The binder covered a surface made up of an exposed β-strand, its flanking loops and a neighboring helix on a DUF4160 domain-containing protein from Alphaproteobacteria. All structures and outcomes described here were predicted by a model, and none was measured experimentally.

Target sequence: MPTVLTIRNIRVAIYTNDHPPPHVHALKGNQAEARFKLNCPEGPVELWDHEGFRLSELNEISAAITDHLGDICRKWREIHG

Starting minibinder, 87 residues: GSIELLSIEKEGDSVKVTFRKSENVIFRMDAYKFMEAIADKPKNEDDVARFISDPEKAIEILKEMGLSEEEARELVKIAKKIVEMYL

Predicted complex (target, then binder):
């Protein structure tokens, strides 16, 4: 389960046993989880499901994913393509 | 960036709200999770109704959560529309 970003105690990862379309999981321990579709290569980054995150945290995660979208999309292809 | 409402749609027994959070970011979530997020943990529908009836107070709360005034005003508009459609 490769980590592509870390934001304090929030880990963003690509699950190796997942399926298209390209997406990542954001995890805050066992307290919160969210799924973001990447819409590679150019976005938009889409929040599709979440539990336990505050709005401010979702904003921060989505901004970080957007800032690194090219690298994350390349990593997704390396793992799944 | 400005928040833009894209849709409010029924999907089975749930209602989904979709909005553009910024130029390259879209948020989609259950309407009740949206209302929980903006009304700061409401305990019932009456708490949501009271929160929405005082939009300046709602905006203040959202700004304390780190949102701009413009973003806060757009989120309150979305919340009022959800209440109107389902209350």
């Amino acid at each position: 389960m490769p980590t592509v970003l870390t934001i304090r105690n929030i880990r963003v990862a690509i699950y190796t046993n997942d399926h298209p379309p390209p997406h990542v999981h954001a995890l805050k321990g066992n307290q919160a989880e969210a799924r973001f579709k990447l819409n590679c290569p150019e976005g938009p980054v889409e929040l599709w499901d979440h539990e336990g995150f505050r709005l401010s945290e979702l904003n921060e995660i989505s901004a970080a994913i957007t800032d690194h979208l090219g690298d994350i999309c390349r990593k997704w292809r390396e793992i799944h393509g | 960036g400005s928040i833009e409402l894209l849709s409010i749609e029924k999907e089975g027994d749930s209602v989904k709200v979709t909005f553009r959070k910024s130029e390259n970011v879209i948020f989609r979530m259950d309407a009740y999770k949206f209302m929980e997020a903006i009304a700061d943990k409401p305990k019932n529908e009456d708490d949501v109704a009271r929160f929405i009836s005082d939009p300046e107070k709602a905006i203040e709360i959202l700004k304390e959560m780190g949102l701009s005034e413009e973003e806060a005003r757009e989120l309150v508009k979305i919340a009022k529309k959800i209440v109107e459609m389902y209350l």

The binder's third strand paired with the target backbone at Val45 and Leu47. Each round introduced mutations into the best binder so far, termed the reference, and the variant was compared with it.

## Round 1

Lysine 21 was mutated to valine, isoleucine 26 to lysine, phenylalanine 27 to tyrosine and methionine 65 to leucine. On the target, these had respectively contacted Asn59; Pro44 through Leu47; Leu47, Leu55, Leu58 and Ser62; and Leu55. So mutated, the binder was predicted to bind far less strongly. Strand pairing survived and Tyr27 added hydrogen bonds to target Leu58, Asn59 and Ser62, but Val21 lost Asn59, Lys26 lost Pro44 and Leu65 lost Leu55. The lost packing may have outweighed the new bonds.

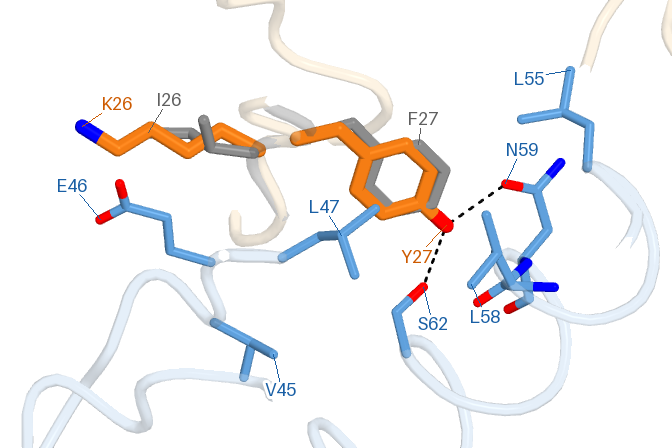
Phenylalanine 27 to tyrosine and isoleucine 26 to lysine (old side chains gray, new orange), with target residues including Glu46, Leu47 and Leu58 (blue). Throughout, dashed lines are the polar contacts of just the one model drawn; a bond that most other predictions lack is treated as absent in the text.

## Round 2

Valine 25, which rested against target Ser62, was mutated to proline, and lysine 33, salt-bridged to target Glu51, to arginine. The variant looked like a much worse binder than the reference in the prediction. It could not be placed reliably on the target. Proline lacks an amide hydrogen and may have distorted the strand, although its effect was not isolated.

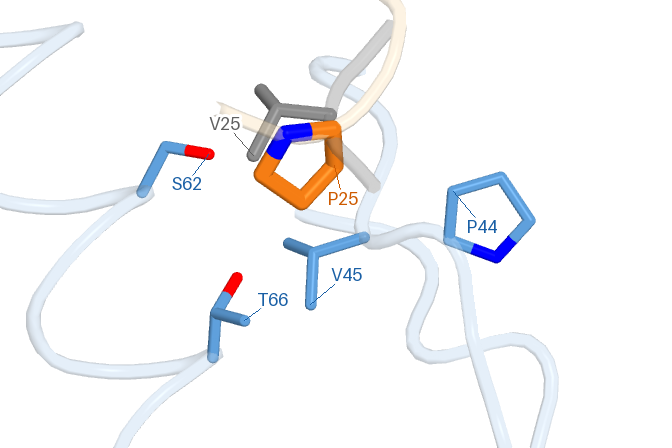
Valine 25 to proline, with target Pro44, Val45, Ser62 and Thr66.

## Round 3

Lysine 21 was mutated to serine, phenylalanine 27 to alanine, arginine 28 to glycine and leucine 75 to glutamine. Their respective target partners had been Asn59, the leucine cluster (Leu47, Leu55, Leu58), Leu47 and Trp48, and, marginally, Leu55. Judged against the reference, the set conferred greatly diminished predicted binding. No dependable binding mode emerged, perhaps because alanine removed hydrophobic bulk and glycine loosened the strand.

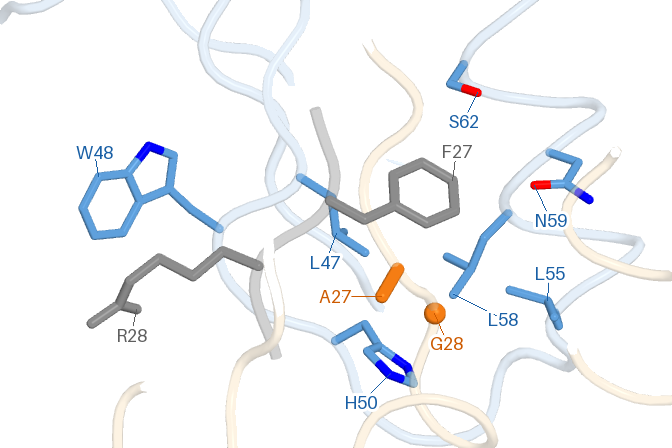
Phenylalanine 27 to alanine and arginine 28 to glycine, overlaid on the reference pose, with target Leu47, Trp48 and Leu58.

## Round 4

Lysine 21 was mutated to threonine, asparagine 24 to tyrosine, phenylalanine 27 to valine and arginine 28 to phenylalanine. Asn24 had lain against target Pro44 and hydrogen-bonded to the Glu42 and Val45 backbones; the others had the partners given above. The combination was computed to be highly unfavorable for binding. The complex was too uncertain to show which mutation mattered.

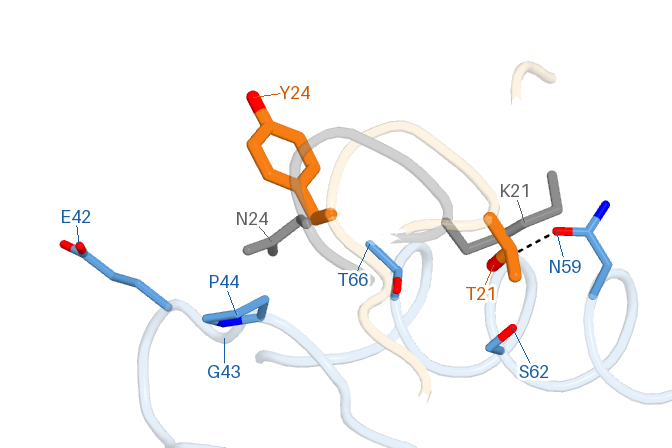
Asparagine 24 to tyrosine and lysine 21 to threonine, with target Glu42, Pro44 and Asn59.

## Round 5

Lysine 43, a loop residue without persistent target contact, was mutated to leucine. With this mutation the binder was predicted to bind more strongly, and it became the reference. Leu43 also stayed off the target, so the contacts did not explain the gain.

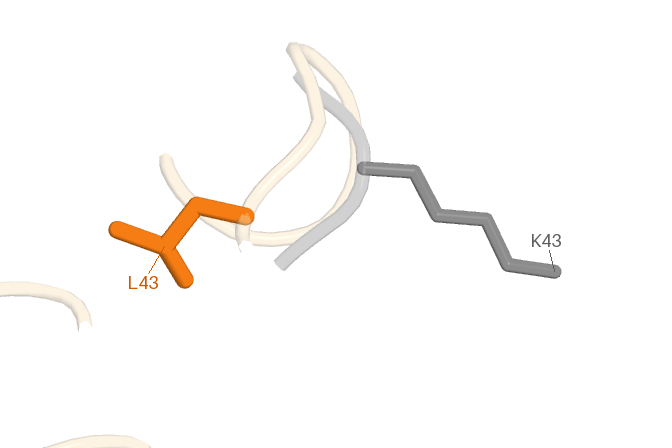
Lysine 43 to leucine, with no target residue near enough to show.

## Round 6

Valine 25, beside target Ser62, was mutated to glycine, and arginine 28, which paired with target Leu47 and lay against Trp48, to glutamate. The modelled variant looked like a far poorer binder than the reference. Its position was unresolved. Glycine favors strands much less than valine does, and glutamate may have been repelled by the acidic target strand.

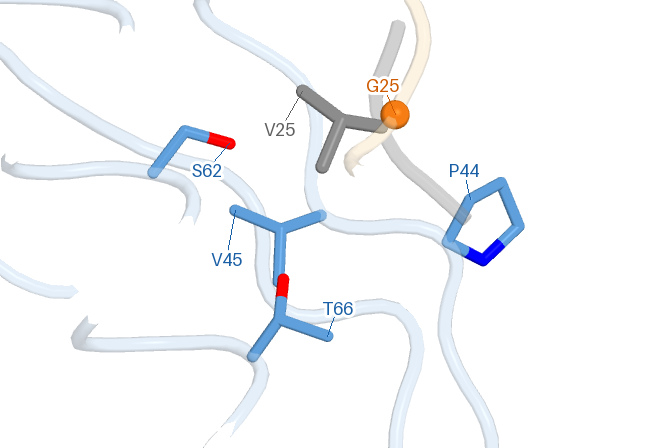
Valine 25 to glycine, with target Pro44, Val45, Ser62 and Thr66.

## Round 7

Asparagine 24 was mutated to leucine, valine 25 to threonine, arginine 28 to valine and aspartate 40 to tryptophan. The first three had lined the paired segment, and Asp40 had formed a salt bridge with target Arg54. Relative to the reference, these mutations sharply diminished predicted binding. No reliable complex was obtained. Losing both the asparagine amide and the aspartate charge was a plausible cause.

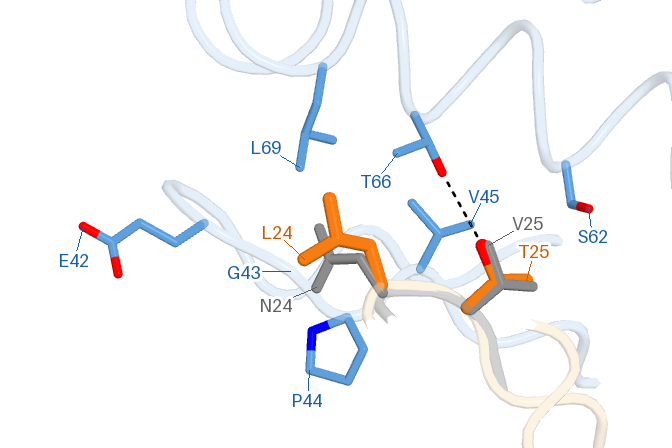
Asparagine 24 to leucine and valine 25 to threonine, with target Glu42, Pro44 and Ser62.

## Round 8

Isoleucine 26, packed against target Pro44 and Glu46, was mutated to arginine, as was lysine 33, which engaged target His50 and Glu51. The pair was predicted to be very unfavorable for binding. The model settled on no clear arrangement, suggesting that nearby glutamates were not enough to make arginine suitable.

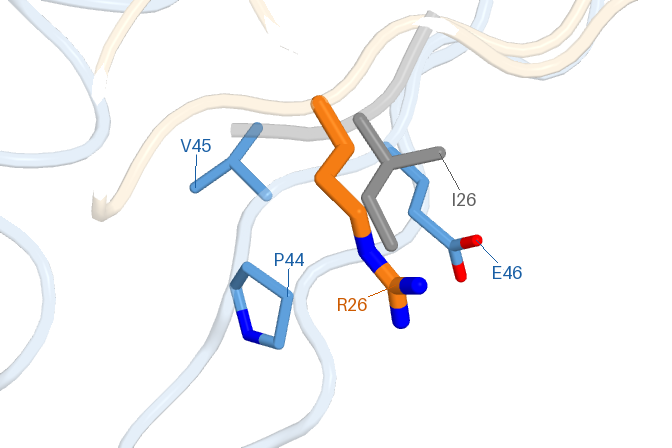
Isoleucine 26 to arginine, with target Pro44, Val45 and Glu46.

## Round 9

Asparagine 24, which held target Glu42, Pro44 and Val45, was mutated to lysine, and lysine 33, at target His50 and Glu51, to asparagine. So altered, the binder was expected to bind much less strongly. Lys24 kept the Val45 backbone bond but traded Glu42 and Pro44 for target Thr66. Asn33 hydrogen-bonded to the His50 backbone but could not form the salt bridge. Elsewhere, binder Ala37 gained target Leu55 and binder Lys21 lost target Asn59. Weaker anchoring at both ends of the target strand probably contributed.

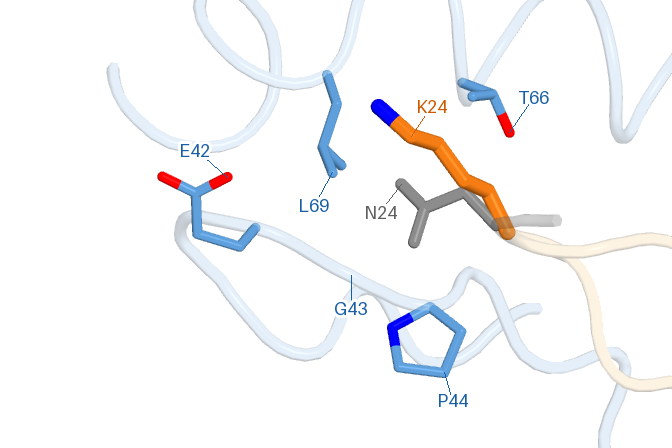
Asparagine 24 to lysine, with target Glu42, Pro44 and Thr66.

## Round 10

Glutamate 36 was mutated to asparagine, glutamate 64 to aspartate, leucine 67 to phenylalanine and alanine 79 to glycine. Only Leu67, in a loop, had reached the target, grazing Leu55 and Asn59. The variant looked like a better binder than the reference in the prediction, and all four mutations were carried forward. Phe67 and binder Ala37 now packed against target Leu55, while binder Lys21 hydrogen-bonded to target Asn59. Fuller burial of Leu55 by the larger ring was a plausible reason, though no mutation was tested alone.

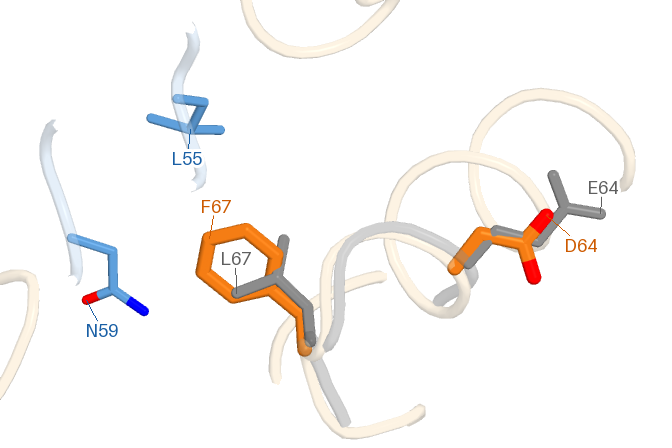
Leucine 67 to phenylalanine and glutamate 64 to aspartate, with target Leu55 and Asn59.

## Round 11

Asparagine 24, at target Glu42, Pro44 and Val45, was mutated to tyrosine, and leucine 62, which skimmed target Leu55, to phenylalanine. Judged against the reference, the pair conferred much weaker predicted binding. Phe62 packed against Leu55 and binder Phe67 reached target Asn59, but Tyr24 left Glu42 and Pro44 for target Thr66, as lysine had. The short amide probably fitted this loop better than either longer side chain.

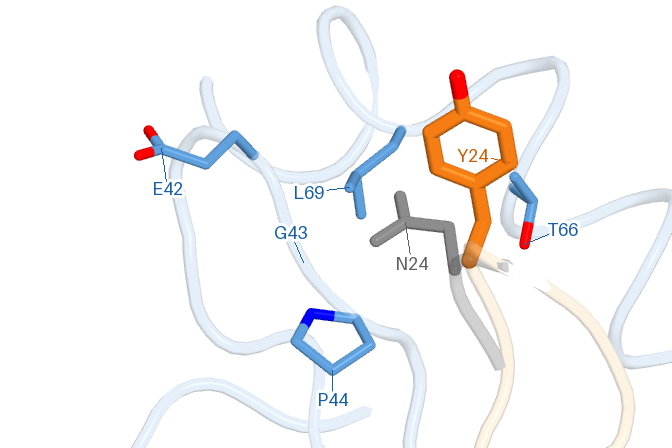
Asparagine 24 to tyrosine, with target Glu42, Pro44 and Thr66.

## Round 12

Lysine 33, in the first helix, was mutated to arginine alone. It had packed against target His50, hydrogen-bonded to that residue's backbone and formed a salt bridge with Glu51. The mutation was computed to be strongly unfavorable for binding. Arg33 retained the His50 contacts and touched Glu51, but the salt bridge disappeared. Charge alone thus seemed insufficient, the broader guanidinium perhaps fitting poorly. This mutation may also have contributed in rounds 2 and 8.

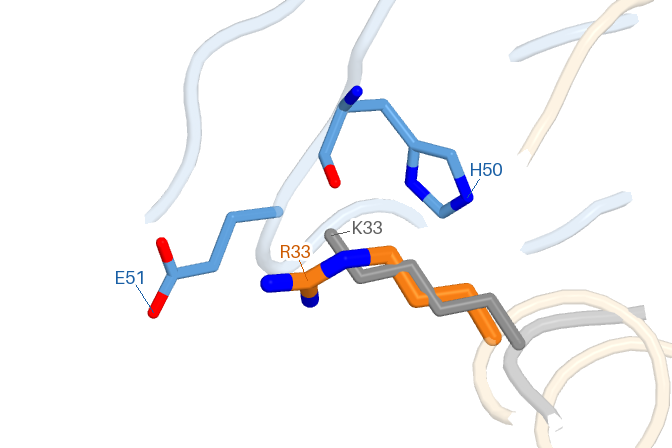
Lysine 33 to arginine, with target His50 and Glu51.

## Round 13

Asparagine 24 was mutated to tyrosine, isoleucine 26 to arginine, arginine 28 to leucine and methionine 65 to valine. The first three had supplied the backbone bonds to target Val45 and Leu47, while Met65 had brushed target Leu55 and Ser56. With these mutations the binder was predicted to bind far more weakly. Its placement was uncertain, possibly because one face of the pairing strand had been replaced at once.

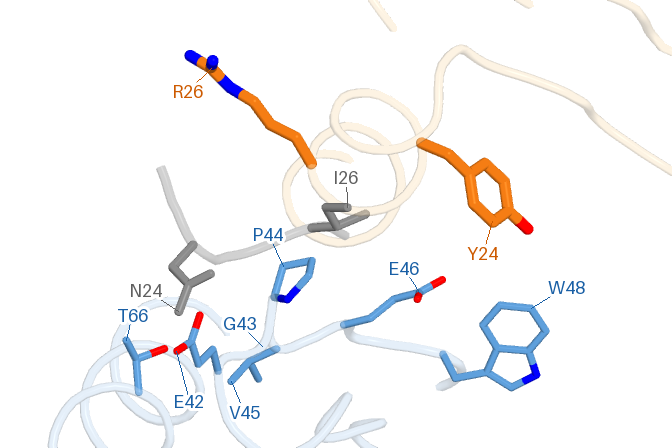
Isoleucine 26 to arginine and asparagine 24 to tyrosine, overlaid on the reference pose, with target Glu42, Pro44 and Glu46.

## Round 14

Phenylalanine 27, seated among target Leu47, Leu55, Leu58 and Ser62, was mutated to leucine. The modelled variant looked like a much worse binder than the reference. This single change left no trustworthy complex, suggesting that leucine, although hydrophobic, could not fill the space between the target's strand and helix as the ring had.

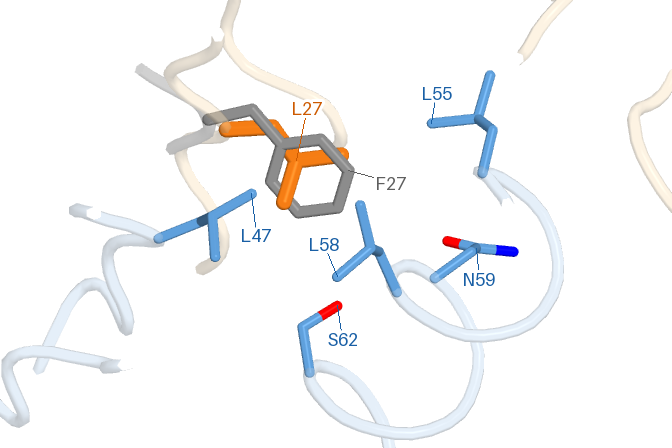
Phenylalanine 27 to leucine, with target Leu47, Leu55, Leu58 and Ser62.

## Round 15

Lysine 21, which packed against and hydrogen-bonded to target Asn59, was mutated to methionine, and alanine 37, touching target Leu55, to leucine. Compared with the reference, the pair conferred improved predicted binding, and both were kept. Met21 retained only the packing, whereas Leu37 reached from the first helix to target His50, Arg54, Leu55 and Leu58. Binder Phe67 gained target Ser56 and Asn59, and binder Arg28 lost target Trp48. Leucine probably filled space that alanine had left open, although the two contributions were not separated.

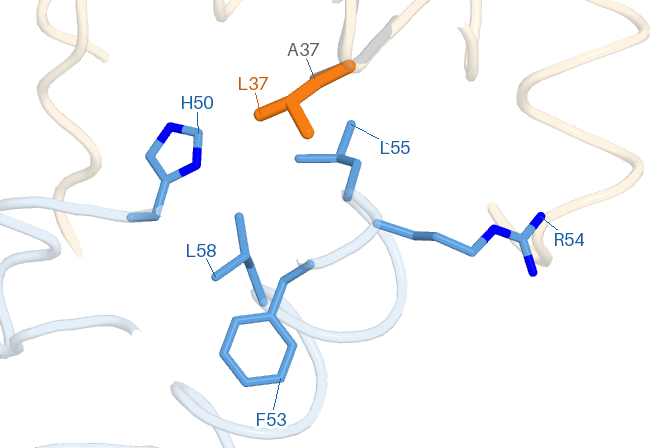
Alanine 37 to leucine, with target His50, Arg54, Leu55 and Leu58.

## Round 16

Phenylalanine 27 was mutated to leucine, leucine 62 to proline, methionine 65 to glutamate and phenylalanine 67 to glutamine. On the target, they had respectively touched the leucine cluster; Leu55, lightly; Arg54; and Leu55, Ser56 and Asn59. The set was predicted to be highly unfavorable for binding. Leu27 and Gln67 made only glancing contact, and Pro62 and Glu65 none that persisted. Binder Asn24 lost its partners, though binder Val25 gained target Ala63. Reduced hydrophobic cover, and perhaps disruption of the third helix by proline, offered an explanation.

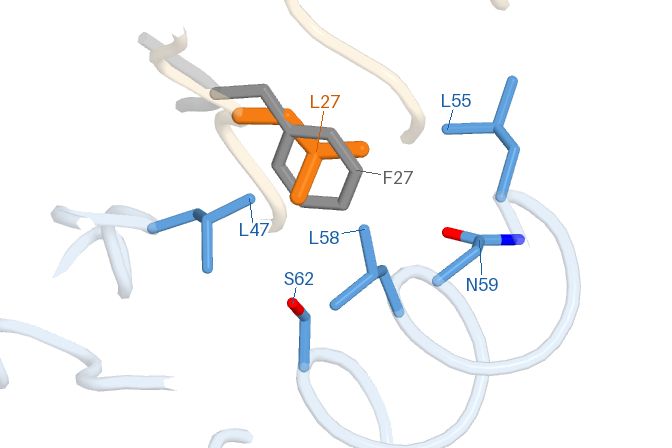
Phenylalanine 27 to leucine, with target Leu47, Leu55, Leu58 and Ser62.

## Round 17

Serine 2, in a loop, was mutated to asparagine, and serine 53, in the second helix, to alanine. Neither had made lasting target contact. So mutated, the binder was predicted to bind about as strongly as the reference, which was retained. Both new residues remained outside the interface, consistent with that result.

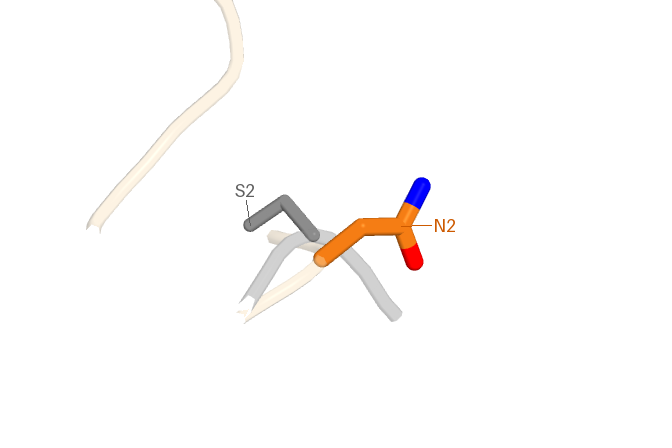
Serine 2 to asparagine, with no target residue near enough to show.

## The resulting design

The best sequence overall was: GSIELLSIEKEGDSVKVTFRMSENVIFRMDAYKFMNLIADKPLNEDDVARFISDPEKAIEILKDMGFSEEEARELVKIGKKIVEMYL

It carried Met21, Asn36, Leu37, Leu43, Asp64, Phe67 and Gly79, acquired in rounds 5, 10 and 15. It was predicted to be a far better binder than the starting design, and its interface was modelled with confidence.

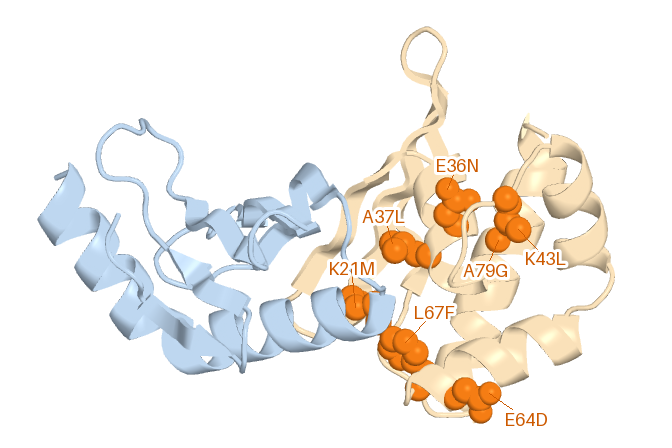
The final complex, with the target pale blue, the binder pale orange and side chains differing from the start as orange spheres.

The predictions favored a binder that paired its backbone with target Val45 and Leu47 through residues 24, 26 and 28, with a polar anchor at each end of the target strand. Binder Asn24 offered a short amide to the target loop at Glu42 and Pro44, and binder Lys33 formed the salt bridge with target Glu51. Between them, the best design kept the β-branched, strand-favoring Val25 and Ile26, although neither was tested alone.

They also favored bulky hydrophobic side chains around target Leu55 and Leu58. Binder Phe27 occupied the center, joined by Leu37, Phe67 and Leu75. At the rim, binder Met21 covered target Asn59, Met29 lay against target His50, and Asp40 and Met65 engaged target Arg54.

The clearest mutations to avoid were phenylalanine 27 to leucine and lysine 33 to arginine, each seemingly conservative yet sufficient to reduce predicted binding greatly. With less certainty, because they came in combinations, the predictions also disfavored larger residues at binder position 24, positive charge at 26, glycine or proline in the pairing strand, and polar replacements for the side chains covering the target's leucines.